Side-chain swaps in a minibinder for a cyclophilin-like protein

The target is a cyclophilin-like domain-containing protein from a Myxococcales bacterium, and the sequence used here may be just one domain of it. The site of interest is made of loops and neighboring strands, with a mix of aromatic, small and charged side chains.

The target sequence: MRSIRARRHSGFAVATLLSLGVAWAGPPATVQSSAGPTPKEQTVTRIHLIAGAQTFTAVLDDTRAARDFARLLPLDLTLSDYAGTEKVADLPRRLSTEGAPAAYAAAAGDLTYYAPWGNLAVFYKPFRSASGLVRLGHIQGGHVASLEGRVRVERVAAPR

The starting design, a helical minibinder of 90 residues: MTLEELLAELEKLAPKMDDPEKAQRKARRHRKHYEKMKRRKRKFERAKARGELSDEEVAELEAEFEQTEKWYKKAKEEFLAELQAELAAQ

The two are predicted to dock like this:
Amino acid sequence: MRSIRARRHSGFAVATLLSLGVAWAGPPATVQSSAGPTPKEQTVTRIHLIAGAQTFTAVLDDTRAARDFARLLPLDLTLSDYAGTEKVADLPRRLSTEGAPAAYAAAAGDLTYYAPWGNLAVFYKPFRSASGLVRLGHIQGGHVASLEGRVRVERVAAPR
Amino acid sequence: MTLEELLAELEKLAPKMDDPEKAQRKARRHRKHYEKMKRRKRKFERAKARGELSDEEVAELEAEFEQTEKWYKKAKEEFLAELQAELAAQ
């Protein structure tokens, strides 16, 4: 008994509603205020990682592990450096790795879960493929190496 | 090699690395998580013996422990190979 995964493909006639007819075709953001804007990034989950006065924003993947992680939020974590490549903190519960690749090679800025230890790992340098490493999402922008110490992690309300 | 034997080897080699404090921190973290897993497994086995878990909960936890043990072995083998390669390059 599976919940449906209805892919909605229909109804792109909307794009032809650009009544402006002008423009350097440039911003498709016409002033046409039709029946409401297209939902912005409709399945995207954003989170904040707040360290003192700094706030980092990450976008979570649409995966089982990332959804499980989001369900634990809000969390207060203590991130500490591990091996000069990532900051780590234990999670209070393990995440499902269903559907994840058996291994992952992290990129700088990746938010990951290391299933063998049940910890969050935030990479600020690339890392070789490691079995049981699962990408959860990616931190926007730079300066991830400064993310350390007491960190509040919480979901961002979806924009309207 | 068993998980305990792998850990003992990691702990033996770590002080010999180019950055022994870093290698020893990594080895201690491997030990910490192995000991946590053993404690969780003992707690699970006690709850199971007392009939405090449903059949579904038992099956889920047994599968989780089995997968975790596989990952622990692979992670320790990977770390051991890293230490051995560094030692050989000294």

Every structure and binding outcome below is computed rather than measured. Each design makes one or more swaps in the baseline, meaning the best binder so far, and is judged against it.

The first design combines p.Lys26Tyr in the binder's second helix with p.Trp71Tyr and p.Ala75Gln in its third. According to the prediction, it binds worse than the baseline. The swaps remove a positive charge, shrink an aromatic ring system and enlarge a small side chain, but none can be blamed individually. Neither binder can be placed reliably on the target, and the starting design remains the baseline.

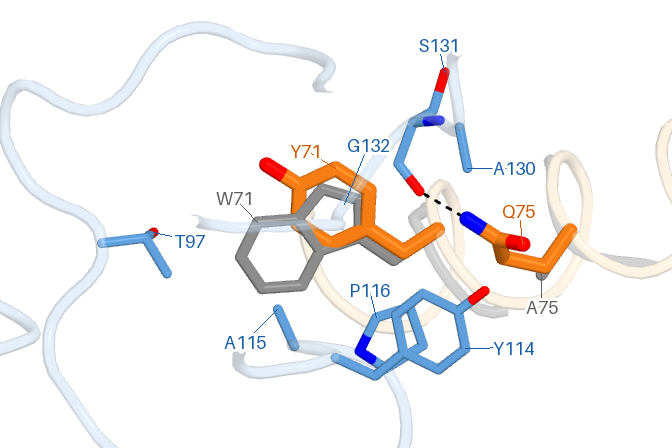
The p.Trp71Tyr and p.Ala75Gln swaps, with old side chains in gray, new ones in orange and target residues, including Ala115, Pro116 and Ser131, in blue. Throughout, dashed lines are the polar contacts of just the one model drawn; some don't hold up in repeat predictions, and the text doesn't count them.

Next to be modeled is p.His30Leu in the second helix, and it appears to impair binding. A flat, polar ring gives way to a branched hydrocarbon. With no dependable pose before or after, the loss cannot be traced to a contact, and histidine stays.

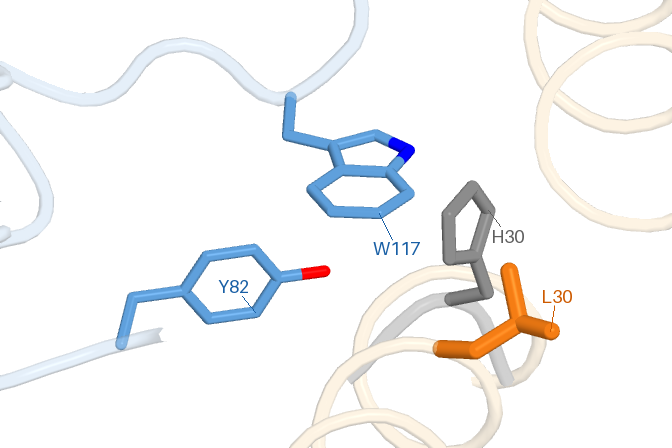
The p.His30Leu swap with target Tyr82 and Trp117.

The binder is then changed by p.Trp71Ser in the third helix, and what follows is weaker predicted binding. Serine has almost none of tryptophan's broad nonpolar surface. That may be the cost, although the placement of both binders is uncertain. The swap is dropped.

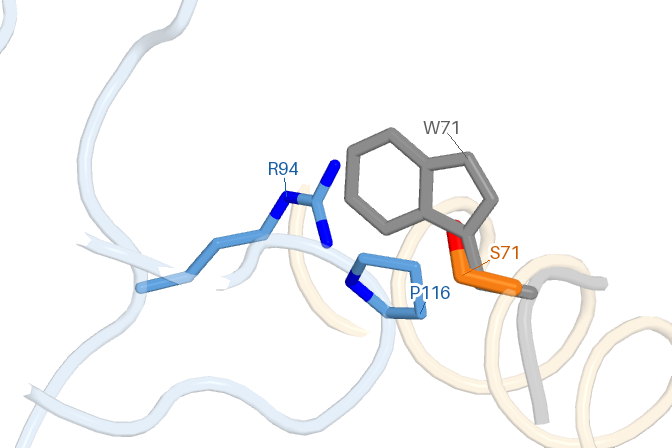
The p.Trp71Ser swap with target Arg94 and Pro116, the old binder laid onto the new pose.

Against the baseline, p.Tyr72Val, one residue further along, loses on predicted affinity. Valine is shorter, has no hydrogen-bonding group and is a modest helix former. The poses are too doubtful to say which difference matters, and tyrosine stays.

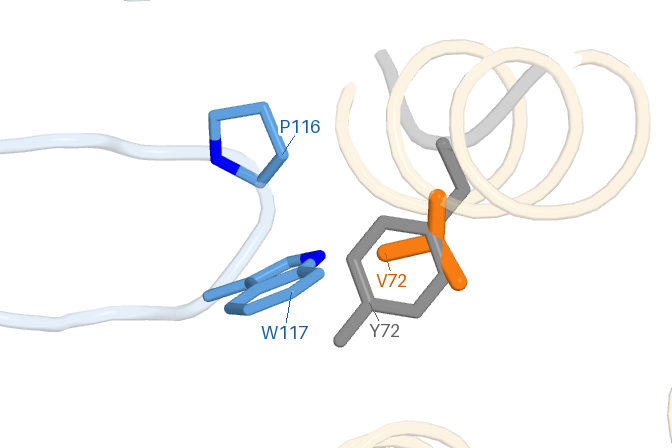
The p.Tyr72Val swap with target Pro116 and Trp117.

Back in the second helix, p.His30Val is predicted to bind worse than the baseline and is set aside. There are again no trustworthy contacts, but two aliphatic replacements have now fared poorly here, suggesting that histidine's ring or polarity is useful.

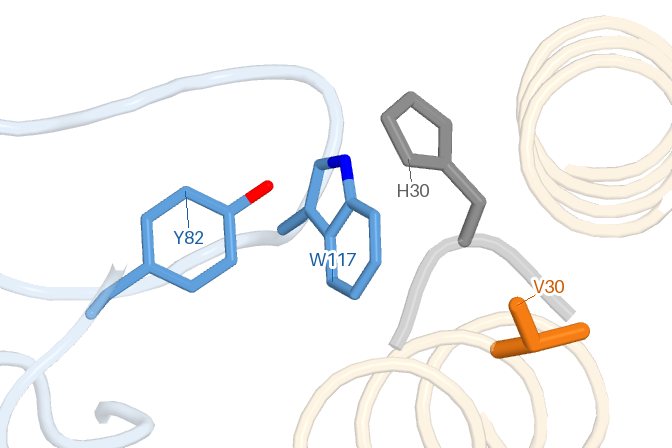
The p.His30Val swap with target Tyr82 and Trp117.

A helical turn away, p.His33Ile is modeled, and it appears to weaken binding. Isoleucine gives up histidine's ability to hydrogen-bond through its side chain. No reliable pose is available to test that explanation, and the baseline stands.

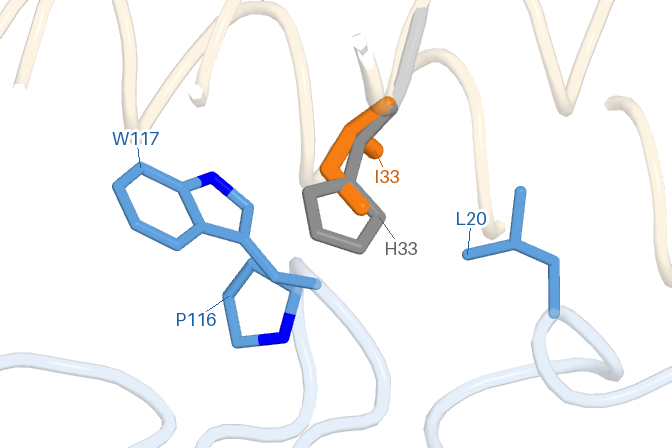
The p.His33Ile swap with target Leu20, Pro116 and Trp117, the old binder superposed on the new pose.

The next design carries p.Lys43Glu, later in the second helix, and the computed result is poorer binding. The swap turns a positive charge negative, but neither model is firm enough to identify a partner for that charge. Lysine is kept.

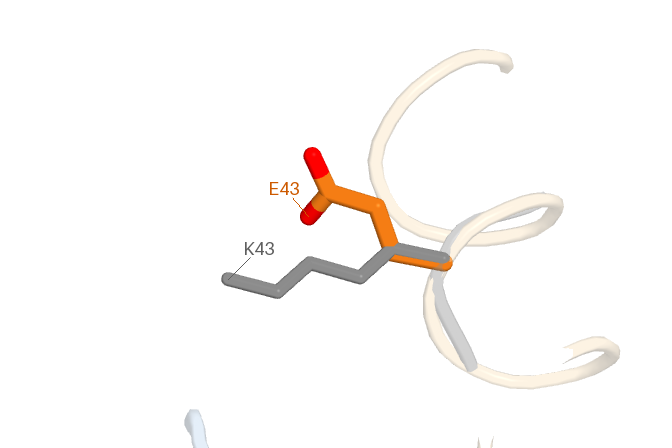
The p.Lys43Glu swap, with the old binder laid onto the new pose and no target residue close enough to draw.

The opposite charge reversal, p.Glu64Lys in the third helix, loses to the baseline on predicted affinity. An electrostatic cause is plausible, though the unsettled poses cannot confirm one. Glutamate stays.

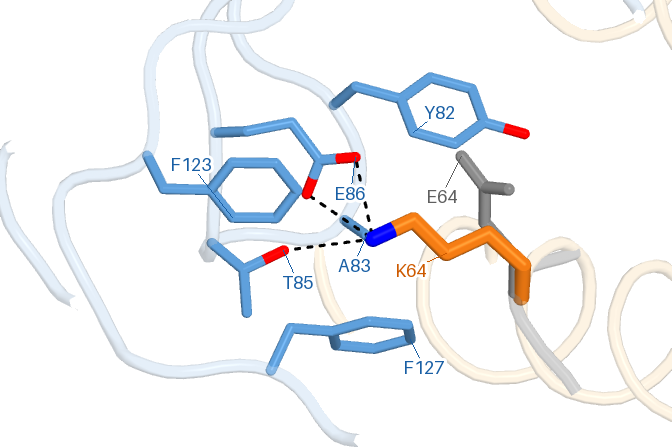
The p.Glu64Lys swap with target residues including Tyr82, Glu86 and Phe127, the old binder superposed on the new pose.

According to the prediction, p.Arg29Met in the second helix binds far better than the baseline. Where the arginine version has no dependable placement, this binder settles onto the target with its Met29 against the target's Tyr82 and Trp117. Methionine is flexible like arginine, but has no charge to keep in contact with water. It probably suits this aromatic patch because it can mold itself to the rings and be buried at little cost. This design becomes the baseline.

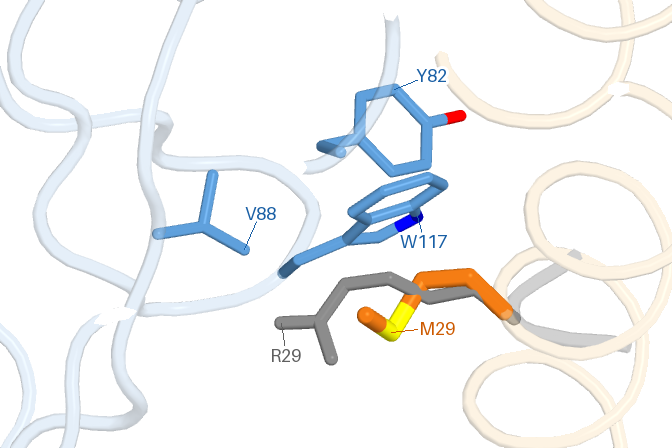
The p.Arg29Met swap with target Tyr82, Val88 and Trp117, the old binder laid onto the new pose.

One turn earlier in that helix, p.Arg25Gln is modeled, and it appears to enhance binding. The binder's Arg25 hydrogen-bonds to the backbone of target Tyr82. In a shifted pose, Gln25 instead bonds to the backbone of target Asp81 and Ala83 while resting against Tyr82 between them. Glutamine's amide can both donate and accept hydrogen bonds, whereas arginine's side chain only donates, which may make glutamine a closer match for exposed backbone. The swap is carried forward.

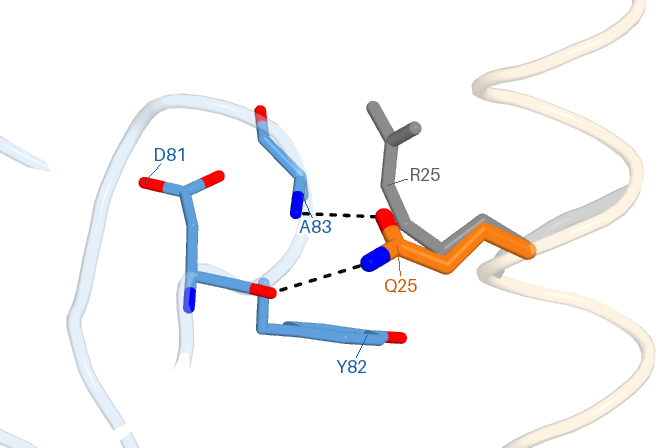
The p.Arg25Gln swap with target Asp81, Tyr82 and Ala83, the old binder superposed on the new pose.

The third helix is changed by p.Tyr72Gln, and what follows is stronger predicted binding. The binder's Tyr72 hydrogen-bonds to the backbone of target Pro116 and leans on both Pro116 and Trp117. Gln72 keeps the bond and the proline contact but lets go of the tryptophan. Tyrosine and glutamine can both donate a side-chain hydrogen bond, unlike the valine tried in the starting design, so a slimmer donor may be what helps.

The pose also moves, so the gain may lie partly elsewhere. Binder Ala75 now meets target Pro116, and binder Glu78 hydrogen-bonds to target Ser131. Binder Glu64 trades its salt bridge with target Arg94 for simple packing, and binder Lys26 leaves target Ala83. Binder Arg40 no longer sits close to target Arg94, which probably relieves a repulsion. This design is the new baseline.

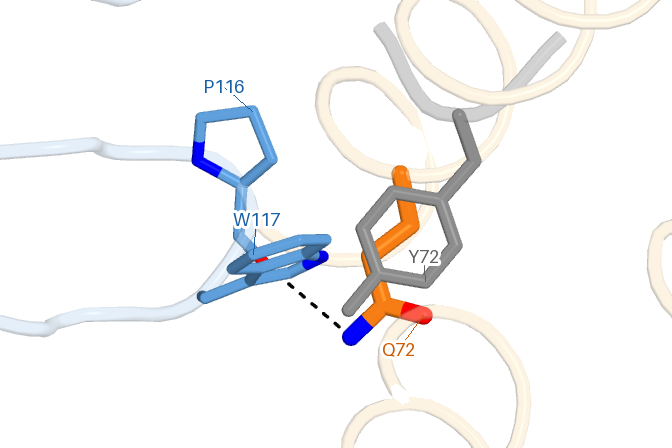
The p.Tyr72Gln swap with target Pro116 and Trp117.

The next design combines p.Asp18Leu in a loop, p.Lys32Leu in the second helix and p.Lys74Ile in the third, and it wins on predicted affinity. Binder position 18 has no consistent target contact either way. Binder Lys32 grazes target Asp90, while Leu32 has no lasting partner. Binder Lys74 lies against target Ser131, which Ile74 only brushes. Three charges disappear and the pose shifts, but these contacts do not explain the gain, and no single swap can take the credit. All three enter the baseline.

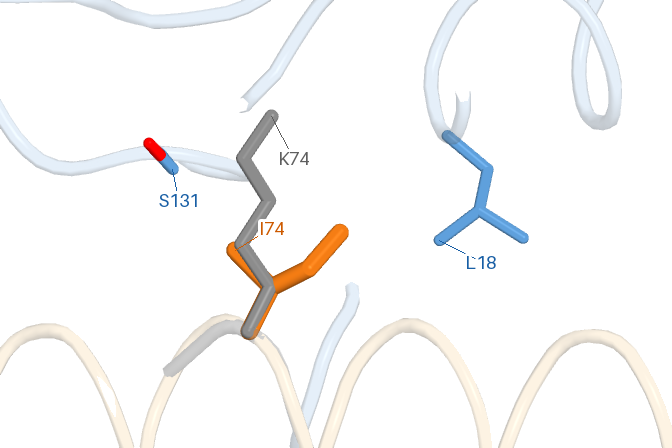
The p.Lys74Ile swap with target Leu18 and Ser131, the old binder laid onto the new pose.

With p.Glu56Asp in the third helix, the binder is predicted to bind about as well as the baseline. The side chain shortens by one carbon and keeps its charge. Although the pose shifts, neither residue consistently reaches the target, which fits the lack of effect. Glutamate is retained.

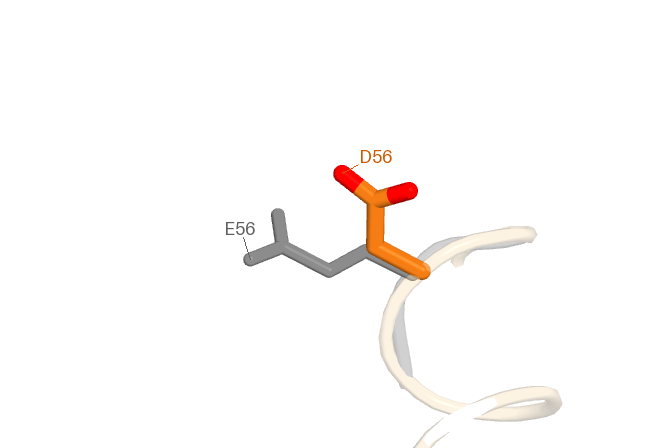
The p.Glu56Asp swap, with the old binder superposed on the new pose and no target residue near enough to draw.

What is modeled next is p.Trp71Asp in the third helix, and it appears to impair binding severely. In the baseline, binder Trp71 spreads across the target's Ala115, Pro116, Ser131 and Gly132. With aspartate, the binder no longer has a reliable placement. These small loop residues seem to offer a seat for a broad ring that a short, polar side chain cannot fill, a reading consistent with the serine design and, less directly, the triple swap containing tyrosine. Tryptophan stays.

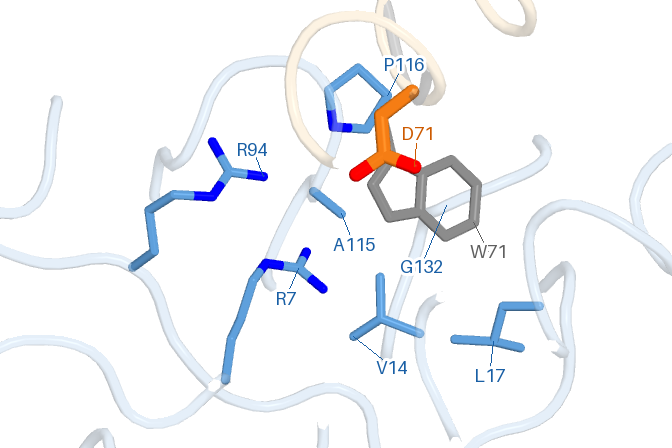
The p.Trp71Asp swap with target residues including Ala115, Pro116 and Gly132, the variant laid onto the earlier design's pose.

The same helix is changed by p.Ile74Val, with essentially no net effect on predicted binding. The pose moves, but both side chains only skim target Ser131, so isoleucine's extra carbon probably contributes little. The baseline keeps isoleucine.

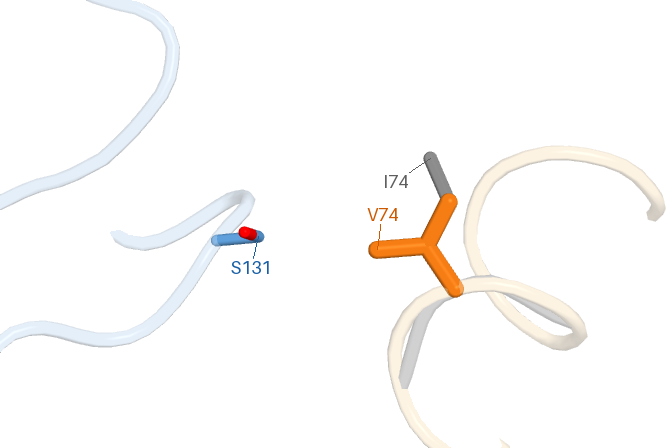
The p.Ile74Val swap with target Ser131, the old binder superposed on the new pose.

Against the baseline, p.Glu60Val in the third helix roughly ties on predicted affinity. The pose shifts, yet neither the charged side chain nor the nonpolar one holds a contact with the target, which may be why either is tolerated. The swap is not adopted.

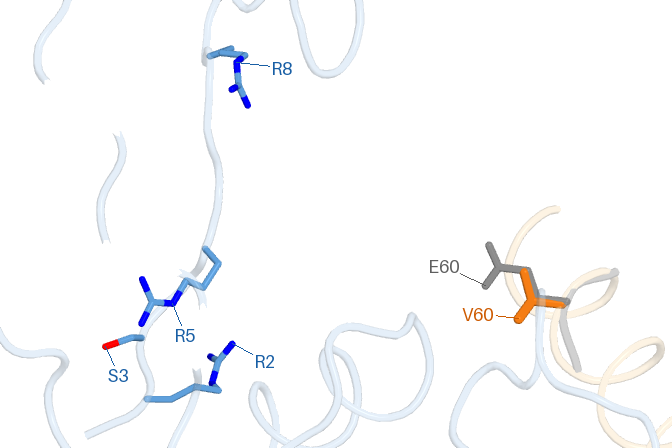
The p.Glu60Val swap with target Arg2, Ser3, Arg5 and Arg8.

The best design overall carries p.Asp18Leu, p.Arg25Gln, p.Arg29Met, p.Lys32Leu, p.Tyr72Gln and p.Lys74Ile. It is predicted to bind far better than the start, through a confidently modeled interface.

Its sequence: MTLEELLAELEKLAPKMLDPEKAQQKARMHRLHYEKMKRRKRKFERAKARGELSDEEVAELEAEFEQTEKWQKIAKEEFLAELQAELAAQ

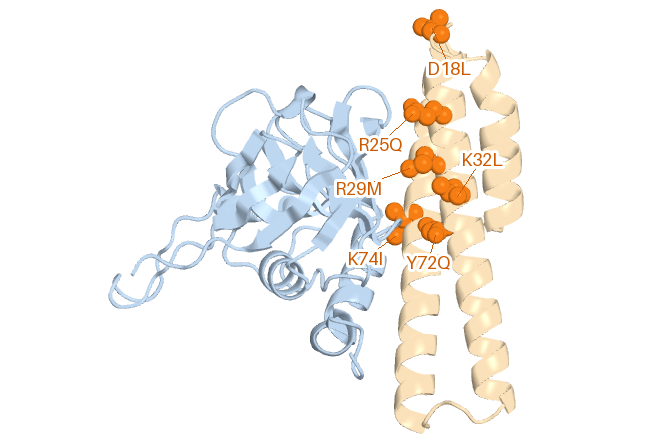
The whole final complex, with the target in pale blue, the binder in pale orange and side chains that differ from the start as orange spheres.

The predictions favor a binder whose second helix covers the target's Tyr82 and Trp117. That calls for a flexible, nonpolar residue such as methionine at binder position 29 to touch both rings, and an amide at 25 to bond to the backbone of target Ala83. Binder His30 and His33 lie against target Trp117, with His33 also bonding to its backbone. Binder Lys22 and Lys26 rest on target Ala83 and Tyr82, respectively.

On the third helix, they favor tryptophan at 71 over the target's small loop residues, with binder Ala75 beside target Pro116. Glutamine is preferred at 72, although it is not among the final model's main contacts. Polar pairs, mostly untested by swaps, complete the interface: binder Thr68 and Glu78 hydrogen-bond to target Arg94 and Ser131, binder Glu64 lies against that same arginine, and binder Lys36 and Glu82 form salt bridges with target Asp90 and Arg128.

Binder positions 56, 60 and 74 tolerate the single swaps tried. What the predictions argue against is arginine at 25 or 29, aliphatic replacements for the histidines at 30 and 33, valine at 72, charge reversal at 43 or 64 and, most sharply, giving up the tryptophan at 71 for a small, charged side chain.